Mutations in a minibinder against an Amycolatopsis ANTAR domain-containing protein

The target was an ANTAR domain-containing protein from Amycolatopsis.

Target sequence: MRIAGLLGLDVLTIDLVNSAGTLELVWSDPADGPGPELDDLQYTLGDGPTLEAVEEGYTVSEPDLAATDQARWPLFLPAAMQSPARAVIAAPLQVHGETVGALTGYRATPGAMTASQSHDFHRVRQALLPLVSQSAPNGTGDGLRRYREEVQQAAEFLAATLAIPPDHALARLRAYSFRHDRSLADLARDALTRRLRLD

Starting minibinder sequence: DDDDLTDELILIFLREVLEDLKDRFKKEARRILDELRDEGDEDADEIKEELEEAAEENGDKLDFPFEEVKEFLKER

Predicted starting complex, target first:
């Protein structure tokens, strides 16, 4: 089923904030379309509508990318114009006031969404919230934010202590978590209080 | 009718997203295993089997919150 078309869009993507605190593409419609590349442009270049929606916490809508002020996304816009994308809407996925991801749609033709299409886009956004909040390790939005902060702090502490990159320290915490059936949050807390020995 | 976004279509969409989330969890577990092997961790092979089993089990534990979503959509 292609839900993007029902919203008047050619592409729909979902991004979630991962345990490292960065955005990760988790779903794209169509799966073999331009969504993953448009997503990668933003992460690689460091600006773009999805990043703005997450960082600022508001819905971004540009019905004509060719007419958008170049200063808004000076790296993303020129690169995106090499793709079919000509219009974008990006909205944050917010649980208890915390942004945990984004829902982004693109179109190959410029033009504003109709009121009905805009309404349905936000219906989809709202319907995603129970699903994305249920994936939190503690089962709440507050727990998800605390989880991410503690895990990242533990990874940075262990990286400095072991003289390894933070991504490698995070990988070791995750491996230890799986091997010993301990939650990553508890391991992070133990690492920060220096009560954990990693082998 | 064919152009309407119904609650049933939204629920089908959410199931598709859930399946992709399950797959990403399993891929992340495999990526962790590969990083441990590249660092020469002596326990990497033993951990590999445990992580593959945990990734399968945790992916299966992710469940669709069908009733919560239905109630949410009825309020809208």
């Amino acid at each position: 089923m292609r839900i993007a078309g029902l919203l008047g869009l050619d592409v729909l993507t979902i991004d979630l904030v991962n345990s490292a605190g960065t955005l990760e593409l988790v779903w794209s419609d169509p799966a073999d379309g331009p969504g993953p590349e448009l997503d990668d442009l933003q992460y690689t270049l460091g600006d773009g509508p999805t990043l703005e929606a997450v960082e600022e916490g508001y819905t971004v809508s540009e019905p004509d990318l060719a007419a958008t002020d170049q200063a808004r996304w000076p790296l993303f816009l020129p690169a995106a114009m090499q793709s079919p994308a000509r219009a974008v809407i990006a909205a944050p996925l917010q649980v208890h006031g915390e942004t945990v991801g984004a829902l982004t749609g693109y179109r190959a033709t410029p033009g504003a969404m109709t009121a009905s299409q805009s309404h349905d886009f936000h219906r989809v956004r709202q319907a995603l919230l129970p699903l994305v909040s249920q994936s939190a390790p503690n089962g709440t939005g507050d727990g998800l934010r605390r989880y991410r902060e503690e895990v990242q702090q533990a990874a940075e502490f262990l990286a400095a202590t072991l003289a390894i990159p933070p991504d490698h320290a995070l990988a070791r915490l995750r491996a230890y978590s799986f091997r010993h059936d301990r939650s990553l949050a508890d391991l992070a807390r133990d690492a920060l209080t220096r009560r954990l020995r990693l082998d | 009718d064919d152009d309407d976004l119904t609650d049933e279509l939204i629920l089908i969409f959410l199931r598709e997203v859930l399946e992709d989330l399950k797959d990403r969890f399993k891929k992340e577990a495999r990526r962790i295993l590969d990083e441990l092997r590249d660092e020469g961790d002596e326990d990497a092979d033993e951990i590999k089997e445990e992580l593959e089993e945990a990734a399968e089990e945790n992916g299966d534990k992710l469940d669709f919150p069908f009733e919560e979503v239905k109630e949410f959509l009825k309020e809208r």

All structures and outcomes described here were computational predictions, and none was measured in an assay.

The first variant, L9M, exchanged a leucine in the binder's first helix for the more flexible methionine. The starting design could not be placed reliably on the target, so its contacts were unknown. Predicted engagement persisted essentially unchanged. The variant had no dependable placement either, and the starting design remained the parent sequence.

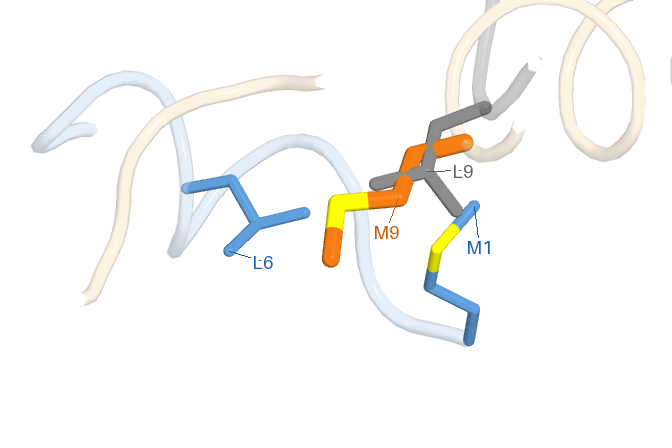
L9M near target Met1 and Leu6, with the old side chain in gray, the new one in orange and target residues in blue. The close-ups each come from a single predicted structure, whose polar contacts are dashed; a bond that most other predictions lack is treated as absent in the text.

F13R put a charged arginine in place of a first-helix phenylalanine whose partners were undefined. The variant was predicted to be a weaker binder than the parent sequence. Its position remained uncertain, although the loss suggested that a large nonpolar side chain was useful here.

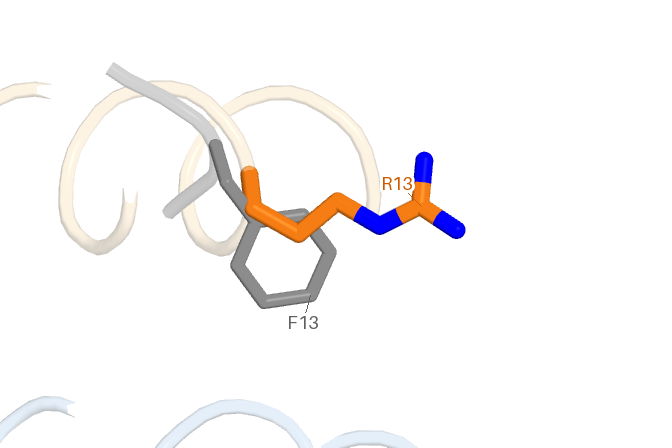
F13R, with the old binder laid onto the new pose and no target residue close enough to draw.

L5W introduced tryptophan into the loop near the binder's amino terminus, where the leucine had no assignable contacts. Modelled engagement faded. No trustworthy arrangement emerged to show why the larger side chain was disfavored.

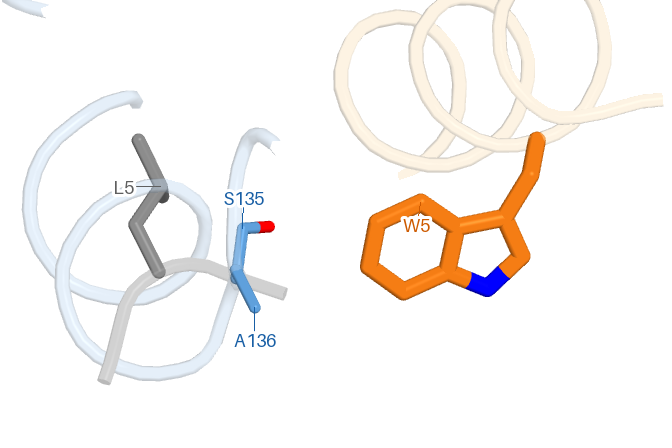
L5W near target Ser135 and Ala136, with the old binder laid onto the new pose.

L21R replaced a first-helix leucine, likewise without known partners, with arginine. The result was a weaker predicted hit than the parent sequence. Contacts again gave no explanation, but a charge may have been costly on a nonpolar stretch of the helix.

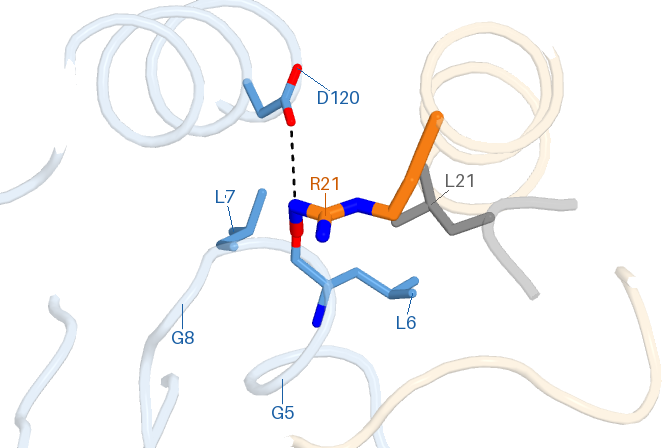
L21R near target Leu6, Leu7 and Asp120, with the old binder laid onto the new pose.

F13V returned to binder Phe13, its contacts still unresolved, and substituted the small, branched valine. Computed engagement waned, and the placement stayed doubtful. Together with F13R, this implied that nonpolar character alone was insufficient and that the size or shape of the ring mattered.

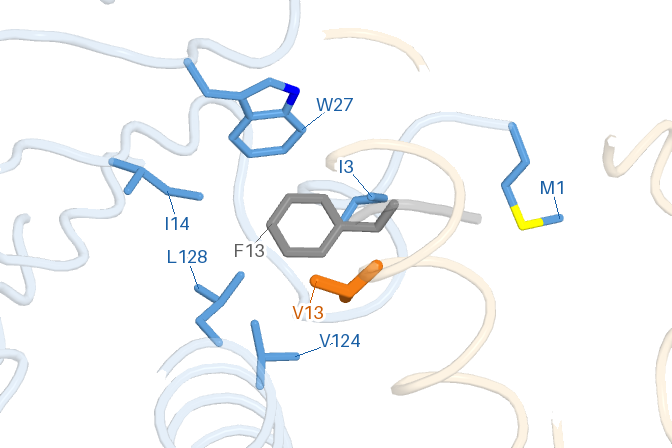
F13V among target Ile3, Ile14, Trp27, Val124 and Leu128.

E16D shortened a first-helix glutamate of undetermined contacts while preserving its charge. The variant was predicted to bind neither more strongly nor more weakly than the parent sequence. The aspartate formed a hydrogen bond to target Trp27, apparently of little net value, and was not retained.

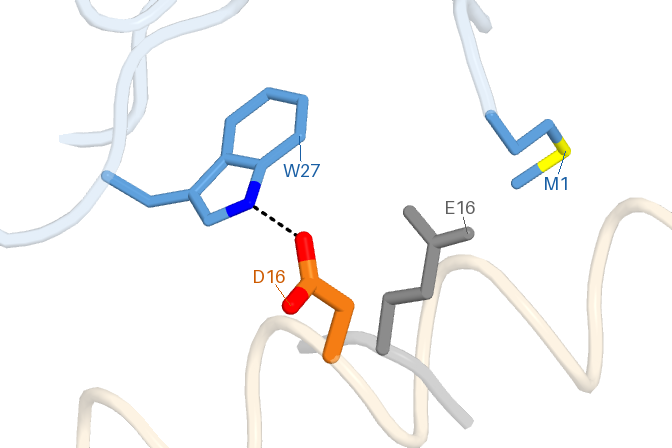
E16D beside target Met1 and Trp27.

L14E placed an acid in the first helix, at a leucine with no established partner. Expected engagement faded. The complex remained ill defined, so the loss of a nonpolar surface needed for folding or binding was only a possible explanation.

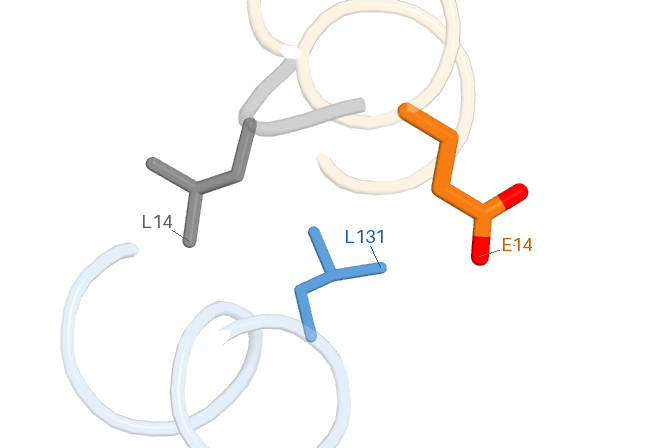
L14E near target Leu131, with the old binder laid onto the new pose.

E39Y substituted tyrosine for a glutamate at the far end of the first helix, whose contacts were also unknown. This gave a far stronger predicted hit and became the parent sequence. The binder now had a defined position, with its Tyr39 lying against target Asp167 and His168. The ring probably supplied packing surface, and removing a negative charge beside the target's aspartate may also have helped.

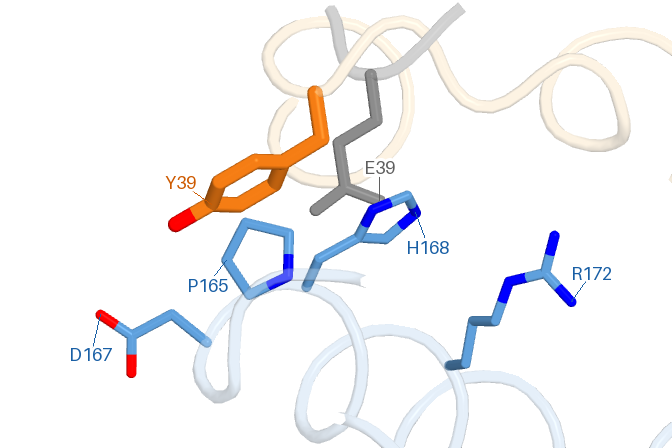
E39Y with target Pro165, Asp167, His168 and Arg172.

E50F altered a second-helix glutamate that rested against target Arg179 and formed a salt bridge with it. Predicted engagement waned sharply. The phenylalanine still touched the arginine but could not pair with its charge. Binder Ile47 also lost contact with that arginine, and binder Glu28 lost its salt bridge to target Arg174. New packing elsewhere, on target Arg123 and Trp27, did not compensate, which suggested that the charge pair at binder position 50 helped to hold this region in place.

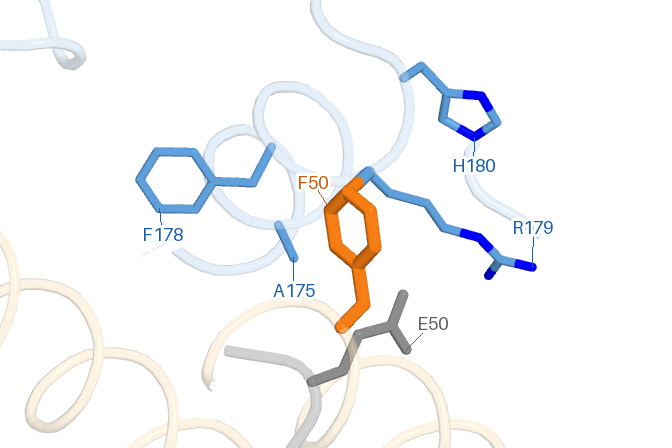
E50F with target Ala175, Phe178, Arg179 and His180.

I32Q put a polar amide in place of a first-helix isoleucine nestled against target Arg174, Ala175 and Phe178. The variant was a far weaker binder than the parent sequence in the prediction. Of those partners, glutamine kept only the arginine, while binder Glu28 lost its contacts with target Arg174 and Phe178, and binder Leu14 left target Leu131. Although contacts appeared at target His168 and Trp27, the amide was probably a poor match for the largely nonpolar patch that isoleucine had covered.

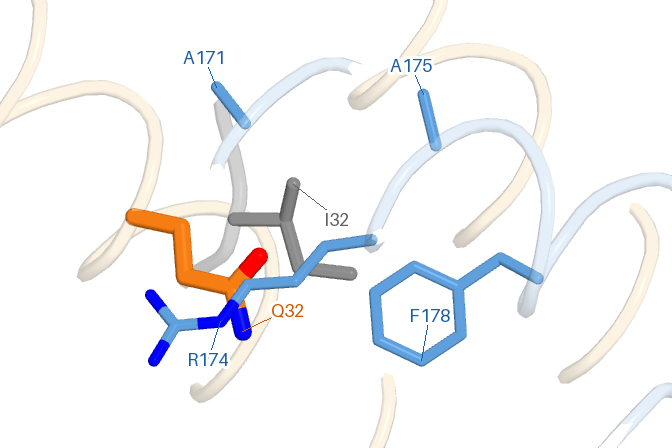
I32Q with target Ala171, Arg174, Ala175 and Phe178.

N58K introduced lysine in the second helix, where asparagine only grazed target Phe178 and Asp181. Modelled engagement intensified, and the mutation joined E39Y in the parent sequence. The lysine lay along target Phe178, donated a hydrogen bond to its backbone and formed a salt bridge with target Asp181. Its reach and positive charge seemed to outweigh the loss of a salt bridge between binder Asp43 and target Arg172.

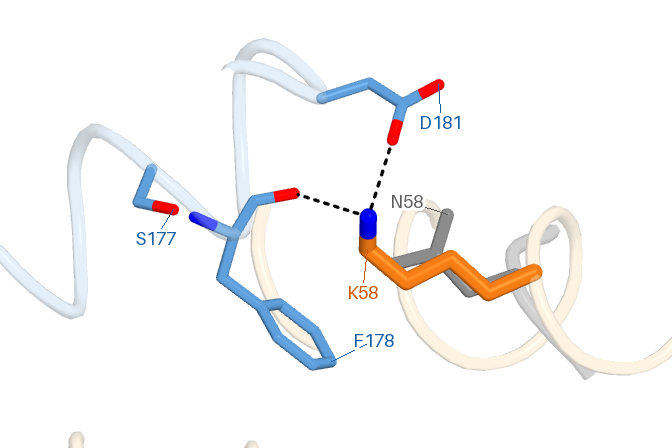
N58K with target Ser177, Phe178 and Asp181.

F25M exchanged a first-helix phenylalanine, which leaned on target Phe178, for methionine. The predicted hit was comparable to the parent sequence, which was kept. Methionine scarcely reached the target's ring, so this contact appeared dispensable, perhaps because other binder residues covered the same ring.

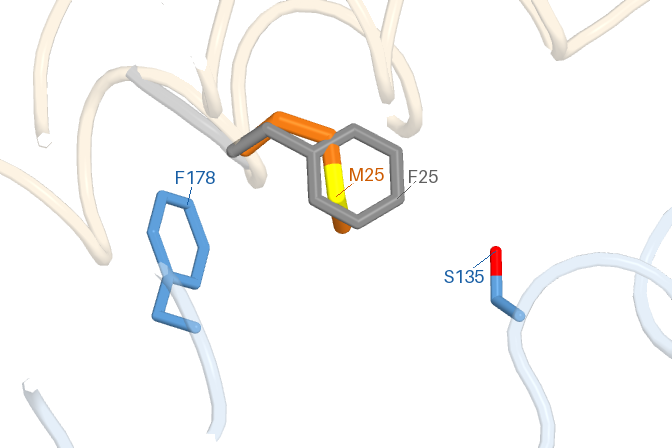
F25M beside target Ser135 and Phe178.

D63N neutralized a second-helix aspartate whose backbone formed a hydrogen bond to target Gln134. Computed engagement persisted at about the same level, and the mutation was not adopted. Asparagine preserved the bond, as was reasonable for an interaction made through the main chain.

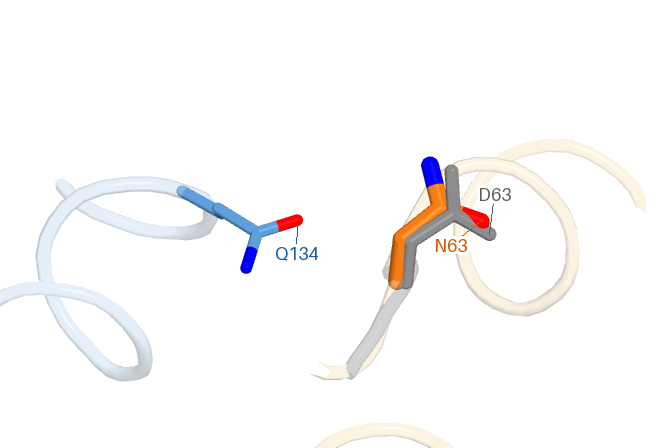
D63N beside target Gln134.

P65T replaced a second-helix proline that sat against target Pro130 and Leu131. The variant was predicted to be the stronger binder and became the parent sequence. Threonine kept both contacts and added a hydrogen bond to target Gln134, which a proline side chain could not offer. Binder Leu21 and Arg24 also gained contacts with target Ser135, and binder Leu5 with target Arg123, while some others lapsed, including a salt bridge from binder Arg31 to target Glu24. The benefit may have come from the new bond, from this wider adjustment, or from both.

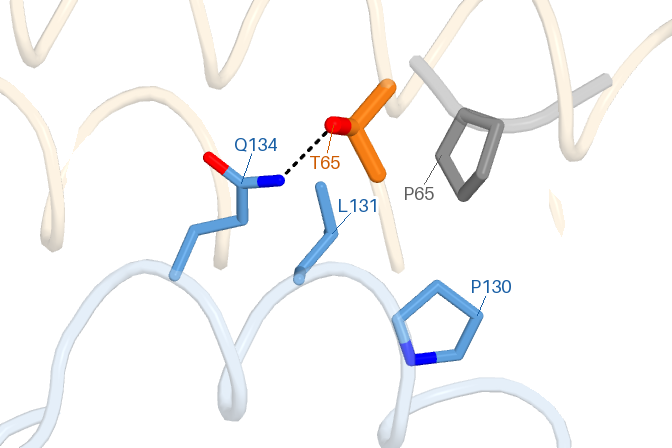
P65T with target Pro130, Leu131 and Gln134.

L9F enlarged a first-helix leucine that now touched target Leu6. Expected engagement remained steady, and the parent sequence stood. Phenylalanine met the same target residue, as did binder Leu5 in this variant. Taken with L9M, this suggested that the position tolerated different nonpolar side chains without rewarding extra bulk.

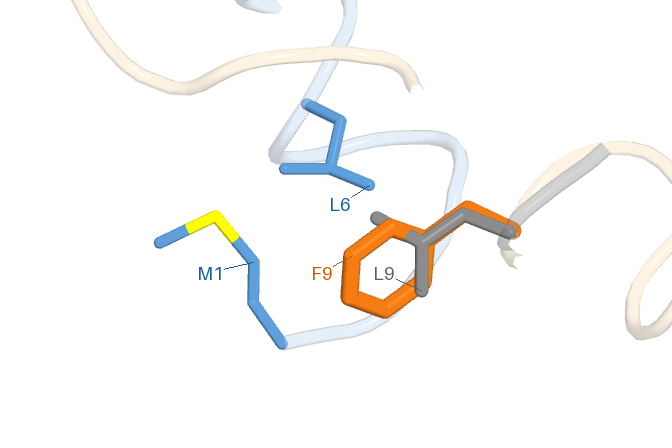
L9F near target Met1 and Leu6.

R37Y changed a first-helix arginine that made no lasting contact with the target. It gave a predicted hit comparable to the parent sequence and was not carried forward. The tyrosine found no consistent partner either, which probably accounted for the lack of effect.

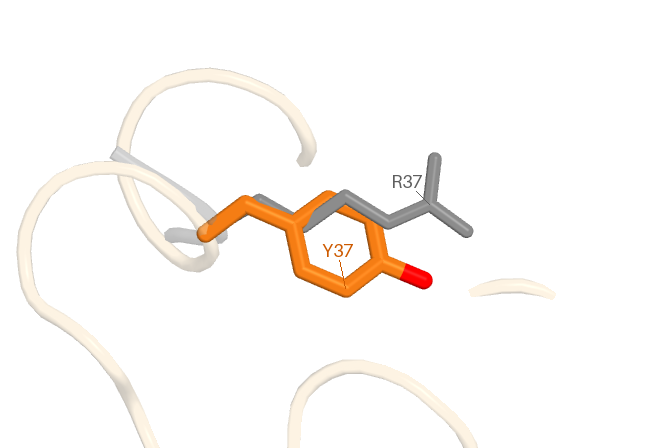
R37Y, with no target residue close enough to draw.

The best design overall was E39Y/N58K/P65T, which had a confidently modelled interface and was predicted to bind far better than the starting design.

Final sequence: DDDDLTDELILIFLREVLEDLKDRFKKEARRILDELRDYGDEDADEIKEELEEAAEEKGDKLDFTFEEVKEFLKER

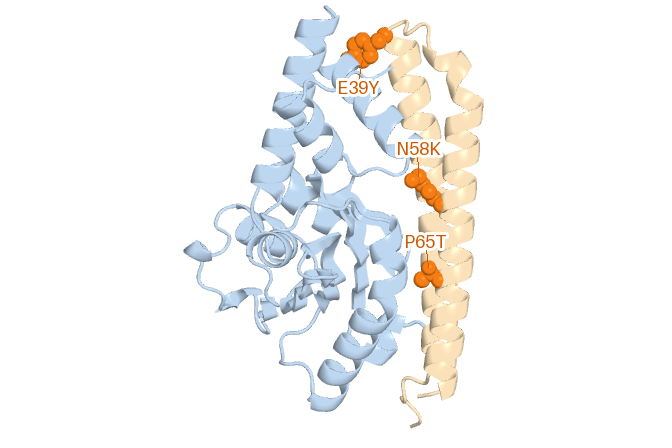
The final complex, with the target in pale blue, the binder in pale orange and the side chains of E39Y/N58K/P65T as orange spheres.

Overall, the predictions favored a binder that covered two nonpolar patches of the target. At one, binder Phe13, Leu14, Val17 and Leu21 met a surface that included target Val26, Trp27, Leu128 and Leu131, which in hindsight offered a rationale for the early losses at positions 13, 14 and 21. At the other, binder Ile32, supported by Ala29, Leu51, Ala54 and Ala55, closed around target Phe178. The preferred side chains were a large aromatic at binder position 13 and aliphatic groups at 14, 21 and 32.

Around these patches, the predictions favored a tyrosine at binder position 39 against target Asp167 and His168, an acid at 50 for target Arg179, a long basic side chain at 58 for target Asp181, and a small hydrogen-bonding residue at 65 for target Gln134. The substitutions tried at binder positions 9, 16, 25, 37 and 63 made little difference. The changes to avoid, by the same predictions, were charged or polar groups in the nonpolar patches, a small side chain at 13, tryptophan at 5 and loss of the salt bridge at 50.